# Recognizing a helix-and-loop site on a DUF1311 protein

The DUF1311 domain-containing protein from Boseongicola sp. poses a mixed chemical problem. Its site combines helices with a loop-rich stretch, and nonpolar side chains lie close to charged ones. An antibody must cover the nonpolar surface without leaving buried charges unpaired.

Target: MRFLLILALGFLSPFPVKADALLLEDFAVFQGVSDVSKNATGRAEIVACLQGTKTPRSCIGLLVRSCEDDAVACEAREASIWEHYGYDIYLALRRSLGGPDWIDEAHRRIGAEMVARCETASNEAVTSCQLREAAGRALDLRFALVAP

Starting antibody Fv: VH: QVQLQQSDAELVKPGASVKISCKASGYISFFLTIHWAKQKPEQGLEWIGYIRILSGKTKYNEKFKGKATLTADKSSSTAYMQLNSLTSEDSAVYFCKRDEDGHWGQGTTLTVSS VL: DIQMTQSPASLSVSVGETVTITCRASENIKKKLAWYQQKQGKSPQLLVYAGSTLADGVPSRFSGSGSGTQYSLKINSLQSEDFGSYYCQHYRSTPYTFGGGTRLEIK

Here is the predicted structure of the unmutated complex.
Amino acid sequence: MRFLLILALGFLSPFPVKADALLLEDFAVFQGVSDVSKNATGRAEIVACLQGTKTPRSCIGLLVRSCEDDAVACEAREASIWEHYGYDIYLALRRSLGGPDWIDEAHRRIGAEMVARCETASNEAVTSCQLREAAGRALDLRFALVAP
Amino acid sequence: QVQLQQSDAELVKPGASVKISCKASGYISFFLTIHWAKQKPEQGLEWIGYIRILSGKTKYNEKFKGKATLTADKSSSTAYMQLNSLTSEDSAVYFCKRDEDGHWGQGTTLTVSS
Amino acid sequence: DIQMTQSPASLSVSVGETVTITCRASENIKKKLAWYQQKQGKSPQLLVYAGSTLADGVPSRFSGSGSGTQYSLKINSLQSEDFGSYYCQHYRSTPYTFGGGTRLEIK
């Protein structure tokens, strides 16, 4: 098997990854503290990307692609930016609808499904999963907020 | 930002059980993880375990398996710790802590008295 | 389990002095280490994480350093409000054990 075929077959890494024990624990601790202070620029870059494209999903991984830190830290930082962005959109959507209970219940259910997918990912760094899930959710909320 | 509000102090008899709560408010990450720690008077801190609120996933310090049970209510973003078969050794201040930014709840004092 | 050995257990120092508190891990914790301050009757508060990153709002007289198994918290120009207890905690792998603590008393 060539290296590219291994990567193409469902995120099988050529390197061993103990995602549940190591990466998940590493991801959660103190990521929000660092991100609040430094991420205003990163969020502005993502928003500019979204405003300048007809394919918003192409903006996922924008900051990771230019990041010089290790891959886990880069993914965690961008994932946190997307999650905060999506949370702000969720609050705006909530206000526009008058705060019905079903929107909060749906938000929690979707969140639990996202978390469960990342907790059971066996061949993927948890931070890659979190980035994909957080960005996807933020874009879904963005579409729902701006739809006619 | 995020605030953690713990339930009030408890006075209980040996052999009883108690359930301590920790409610998160403010920004709530999908990956919100609540840790619990024990501190006896004038002693150090012991890590008990964590729970991820939305999935219910838990990890425990082996010392506390069978003693502590961690649960969560997703709709209120509240973590719970139940302590069973209480003895005087369980008398302590119990703290919850949010994983992402290291914010601690105010503590809940448990007194187990015959 | 990773054990954390914290020293000294207590210190009595004057305002303006420099203090160093150390934690040694029983194995490499890859800078997954936090420092907390706890004033009497209060909850712990985060000072440093990732070995050396200062938490928001923490005065610059606090600094963390170290790698591998050896870590230090330094307090320059100690202030009267700095008295209390200090704890390290690793978060490399569960259980996330704490150091034994350091009680800092101001003369």

All structures and binding outcomes here are computed, and none has been measured. HC and LC mark the antibody's heavy and light chains, each numbered sequentially. Every step modifies the current lead, the best design so far.

## The heavy chain against the helices

Step 1 is HC Arg52Pro, in CDR-H2. The arginine lies against target Val115 and forms a salt bridge with target Glu119. The predicted effect is strongly unfavorable for binding. The variant cannot be placed reliably, but proline cannot supply the charge pair and may also distort the loop.

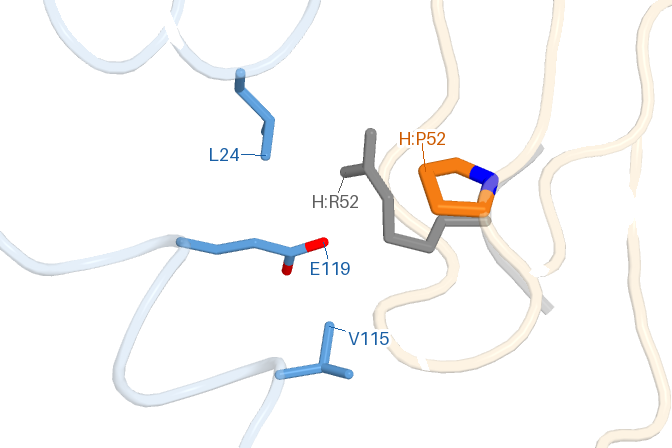
HC Arg52Pro is overlaid on the earlier pose near target Leu24, Val115 and Glu119, with the old side chain gray, the new one orange and target residues blue. Dashes in these pictures mark polar contacts in a single prediction; the description keeps to bonds found in a majority of the models.

Step 2, HC Tyr27Leu, replaces a CDR-H1 ring that rests on target His84 and Tyr87. This variant is predicted to be much the weaker binder. Its binding geometry is uncertain, though a branched aliphatic group plausibly fits these aromatic neighbors less well than tyrosine does.

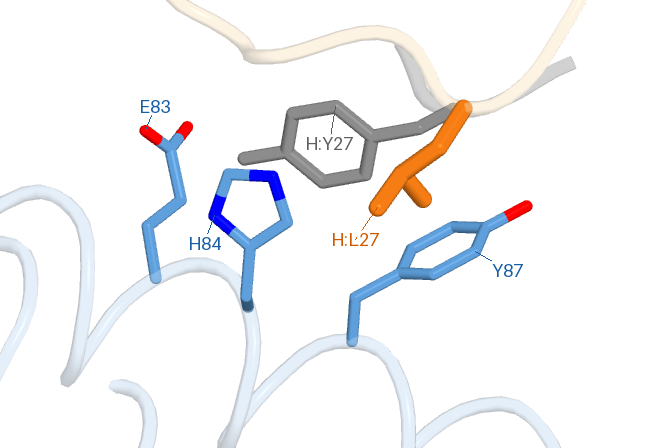
HC Tyr27Leu is shown with target Glu83, His84 and Tyr87.

Step 3 pairs HC Ser29Thr with HC Phe30Ile. The serine and the phenylalanine backbone both hydrogen-bond to target Glu83, while the ring nestles among target Glu83, His107, Gly111, Met114 and Arg137. With these swaps, modelled binding gets far worse, and no dependable pose emerges. Losing the ring or crowding CDR-H1 with beta-branched residues could be responsible.

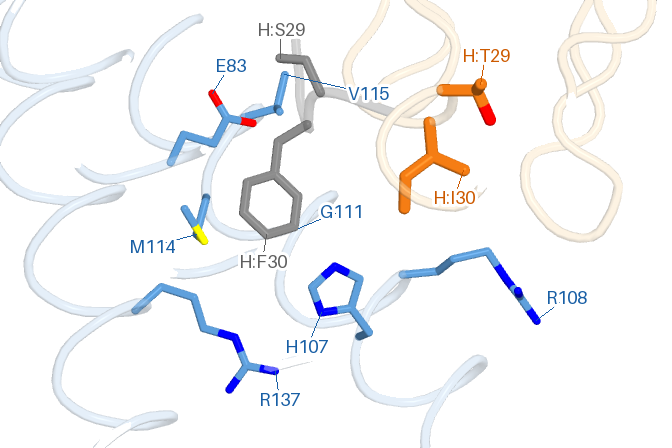
HC Ser29Thr and Phe30Ile are overlaid on the earlier pose near target Glu83, His107, Met114 and Arg137.

Step 4 combines HC Phe31Tyr and HC Arg52His. The phenylalanine contacts target Phe27, Val115, Cys118 and Gln130, and the arginine pairs with target Glu119. The predicted grip loosens, and the new contacts are unresolved. Histidine, short and mostly neutral, probably forfeits the salt bridge as proline would, although the added tyrosine hydroxyl may also carry a cost.

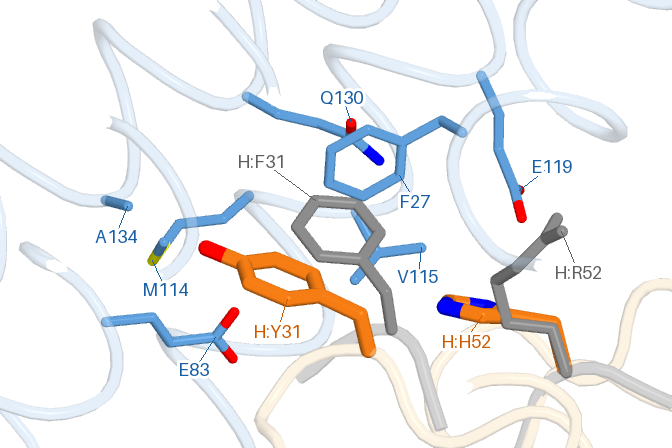
HC Phe31Tyr and Arg52His are overlaid on the earlier pose near target Phe27, Val115, Glu119 and Gln130.

Step 5, HC Tyr27Gly, returns to the ring beside target His84 and Tyr87. The swap appears to impair computed binding severely. No trustworthy pose results, but the losses with both glycine and leucine suggest that tyrosine's ring, its hydroxyl or both matter here. The starting design remains the current lead.

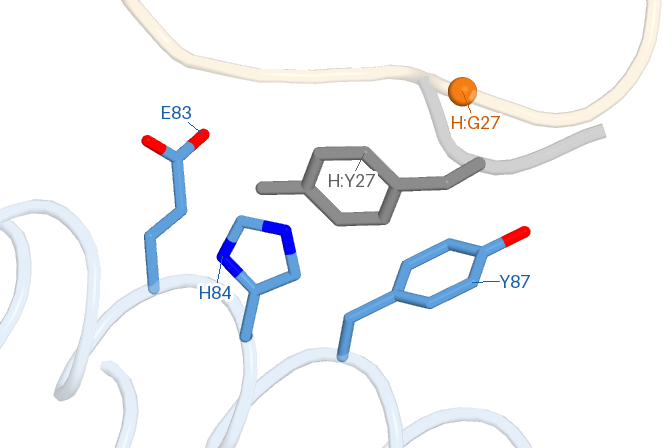
HC Tyr27Gly is overlaid on the earlier pose near target Glu83, His84 and Tyr87.

## The target loop and the adjoining helical face

Step 6 is HC Glu100Asp, in CDR-H3, where the glutamate's backbone hydrogen-bonds to the backbone of target Gln31 and Gly32. The predicted effect is favorable for binding, and the variant becomes the current lead. The aspartate only grazes target Val33 and Ser34, so its contacts do not explain the gain. A shorter side chain of the same charge may let the loops settle differently.

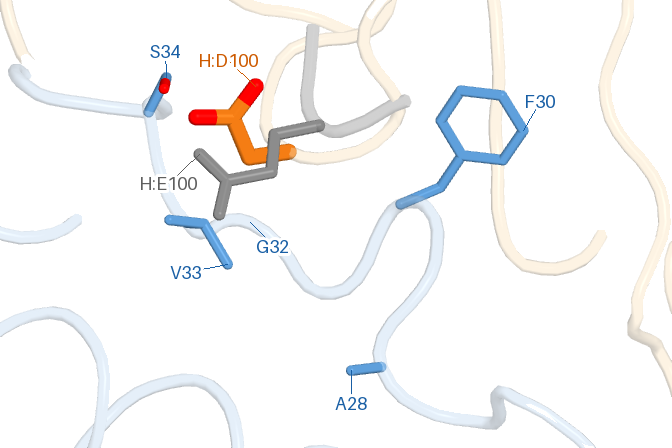
HC Glu100Asp is shown with target Gly32, Val33 and Ser34.

Step 7 builds LC Ala34Trp into this lead. The CDR-L1 alanine touches target Phe30 in the starting design but now has no persistent partner. The variant is predicted to be the weaker binder and is set aside. Tryptophan gains no lasting target contact, and its bulk may disturb the antibody's own packing.

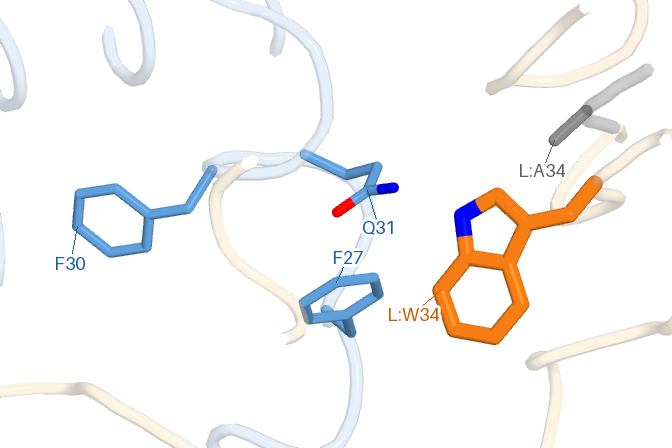
LC Ala34Trp is shown with target Phe27, Phe30 and Gln31.

Step 8 joins HC Phe31Trp with LC Asp56Arg. The phenylalanine sits against target Val115, Cys118 and Gln130, while the CDR-L2 aspartate hydrogen-bonds to target Ser37 and presses against the like-charged target Asp35. Predicted binding gets better, and both swaps enter the current lead.

Tryptophan keeps the phenylalanine's partners and also reaches target Met114. Arginine brushes target Ser34, Asp35 and Val36. Broader nonpolar packing and relief of charge repulsion are both plausible causes, and this step cannot separate them.

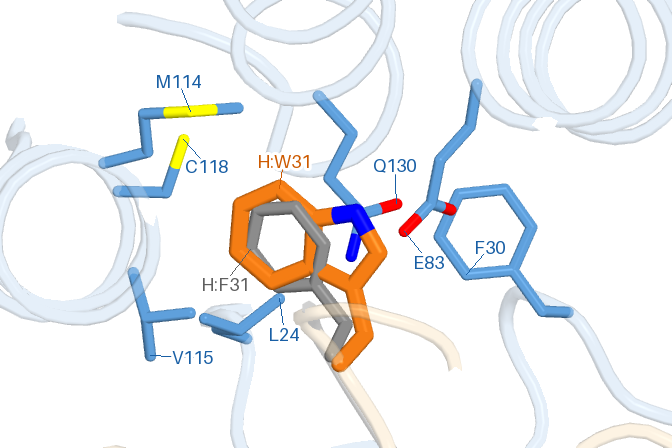
HC Phe31Trp is shown with target Met114, Val115, Cys118 and Gln130.

Step 9 makes HC Leu54Tyr and HC Asp100His. The CDR-H2 leucine covers target Gly111 and Ala112, and the aspartate skims target Gly32, Val33 and Ser34. The modelled grip loosens sharply, so neither swap is kept. Tyrosine makes only glancing contact with target Arg108 and Ala112, as does histidine with target Val29, Phe30, Gln31 and Val33. The tyrosine may be too large to lie snugly on the helix, or histidine may unsettle CDR-H3.

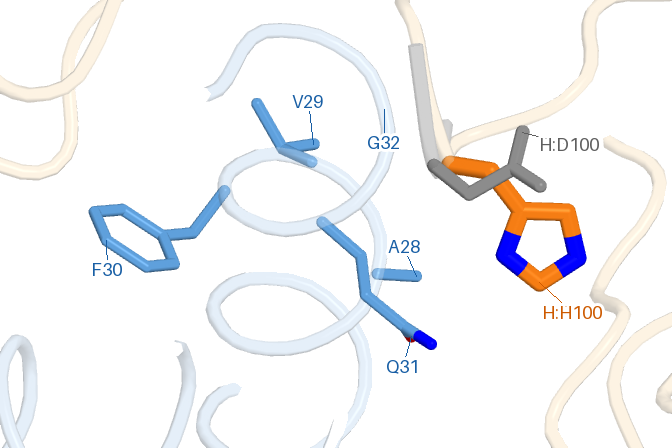
HC Asp100His is shown with target Val29, Phe30, Gln31 and Gly32.

## Around target Gly32 to Val36

Step 10, LC Arg56Tyr, replaces the arginine that lightly meets target Ser34, Asp35 and Val36. It appears to have little effect on predicted binding, and arginine stays. Tyrosine leans on target Val36. Since a neutral residue does about as well, positive charge seems unnecessary here.

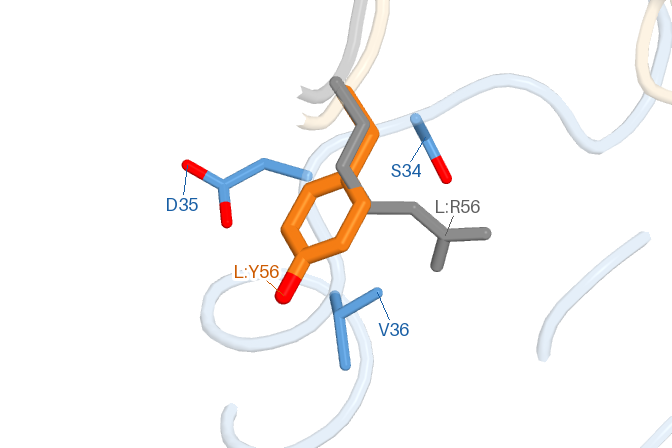
LC Arg56Tyr is shown with target Ser34, Asp35 and Val36.

Step 11, HC Asp101Lys, reverses the charge of a CDR-H3 residue that just reaches target Ser34. The computed effect is roughly neutral for binding, leaving the current lead unchanged. Lysine settles against target Gly32. Neither residue has a charged target partner, which may explain the tolerance.

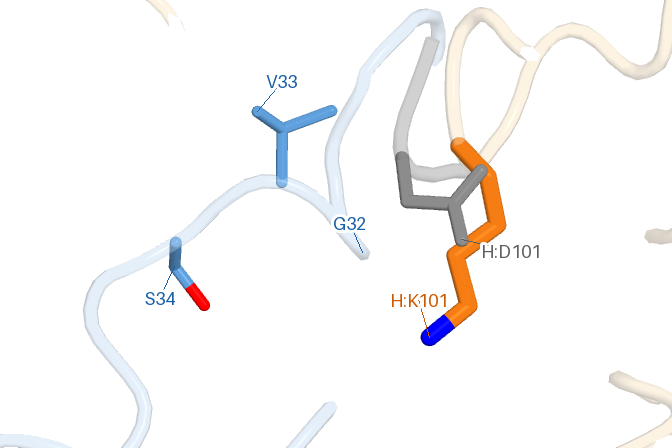
HC Asp101Lys is shown with target Gly32, Val33 and Ser34.

## Around target Glu25 and Asp26

Step 12 is LC Ser93Asn, at a CDR-L3 serine in faint contact with target Asp26. The variant is predicted to bind about as well as the current lead and is not adopted. Asparagine finds no stable partner, suggesting that the position is peripheral.

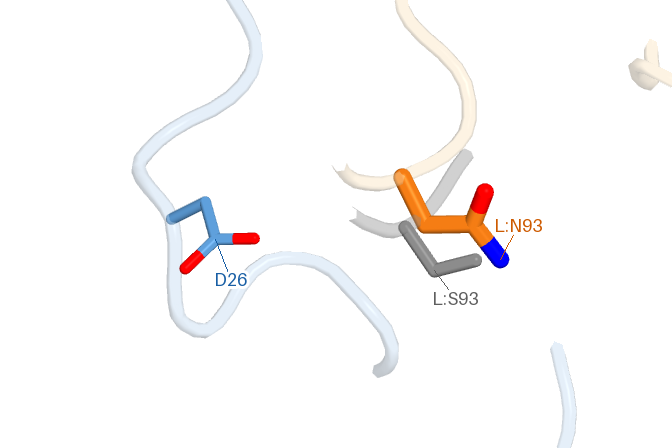
LC Ser93Asn is shown with target Asp26.

Step 13, LC Lys32Gln, changes a CDR-L1 lysine that forms a salt bridge with target Asp26. Predicted binding stays about where it is, and lysine is retained. Glutamine makes no sustained target contact. The bridge may repay little more than the cost of taking water away from its charges.

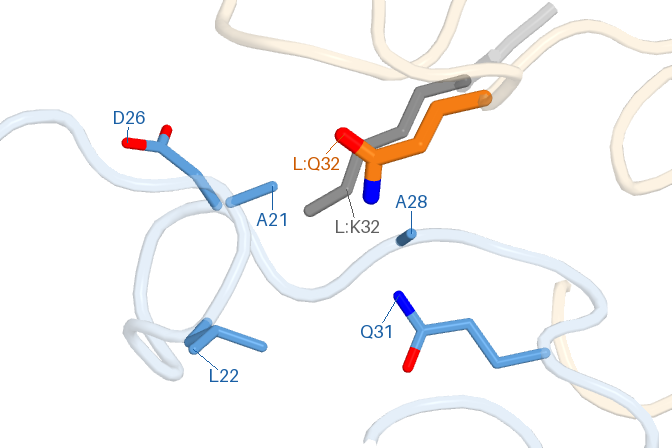
LC Lys32Gln is shown with target Asp26, Ala28 and Gln31.

Step 14 combines HC Asp101Leu with LC Tyr96Ile. The aspartate grazes target Ser34, and the CDR-L3 tyrosine hydrogen-bonds to the backbone of target Glu25. The modelled grip neither tightens nor loosens appreciably, and the current lead stands. Neither new residue engages the target consistently, so the hydrogen bond seems dispensable, unless the swaps offset each other.

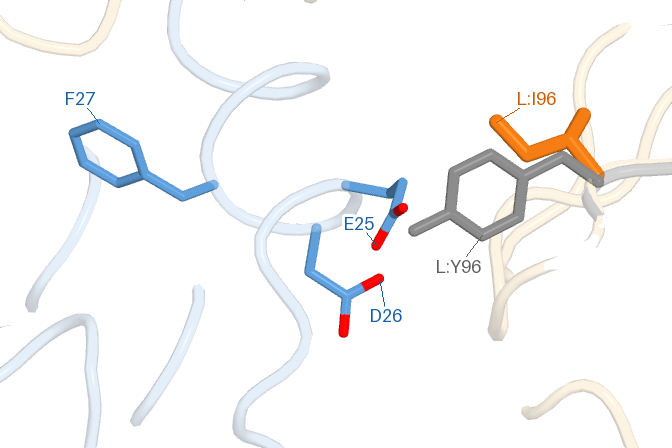
LC Tyr96Ile is shown with target Glu25, Asp26 and Phe27.

## The interface as a whole

The best design comes from step 8 and carries HC Phe31Trp, HC Glu100Asp and LC Asp56Arg. It is predicted to bind far better than the starting Fv, with moderate confidence in the modelled interface.

Final design: VH: QVQLQQSDAELVKPGASVKISCKASGYISFWLTIHWAKQKPEQGLEWIGYIRILSGKTKYNEKFKGKATLTADKSSSTAYMQLNSLTSEDSAVYFCKRDDDGHWGQGTTLTVSS VL: DIQMTQSPASLSVSVGETVTITCRASENIKKKLAWYQQKQGKSPQLLVYAGSTLARGVPSRFSGSGSGTQYSLKINSLQSEDFGSYYCQHYRSTPYTFGGGTRLEIK

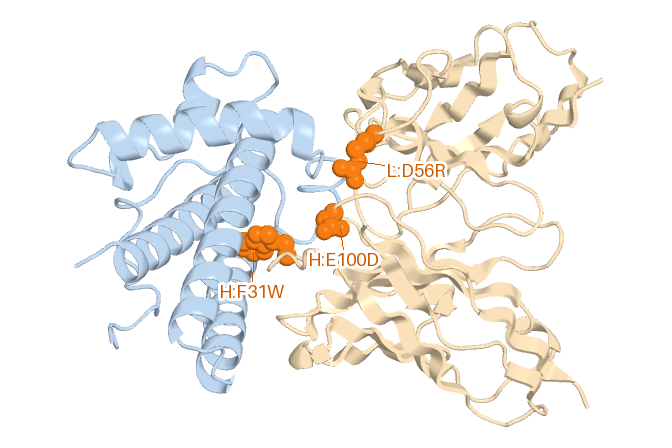
The final complex shows the target in pale blue and the antibody in pale orange, with side chains that differ from the start as orange spheres.

The predictions favor an aromatic CDR-H1 against the target's helices. HC Tyr27 meets target His84 and Tyr87, HC Phe30 sits among target His107, Gly111 and Met114, and a large ring at HC position 31 covers target Val115 and Cys118. Target Glu83 takes hydrogen bonds from HC Tyr27, HC Ser29 and the HC Phe30 backbone. In CDR-H2, the favored arrangement pairs HC Arg52 with target Glu119 and lays HC Leu54 over target Gly111 and Ala112. The preferences at HC positions 29, 30, 31 and 54 rest on paired swaps and are less certain.

Along the target loop, the predictions favor aspartate at HC position 100, a small residue at LC position 34 and possibly a nonacidic one at LC position 56. HC position 101 and LC positions 32, 93 and 96 tolerate the replacements tried. The changes to avoid are stripping rings from CDR-H1, giving up HC Arg52, and adding bulk at LC position 34 or, more tentatively, HC position 54.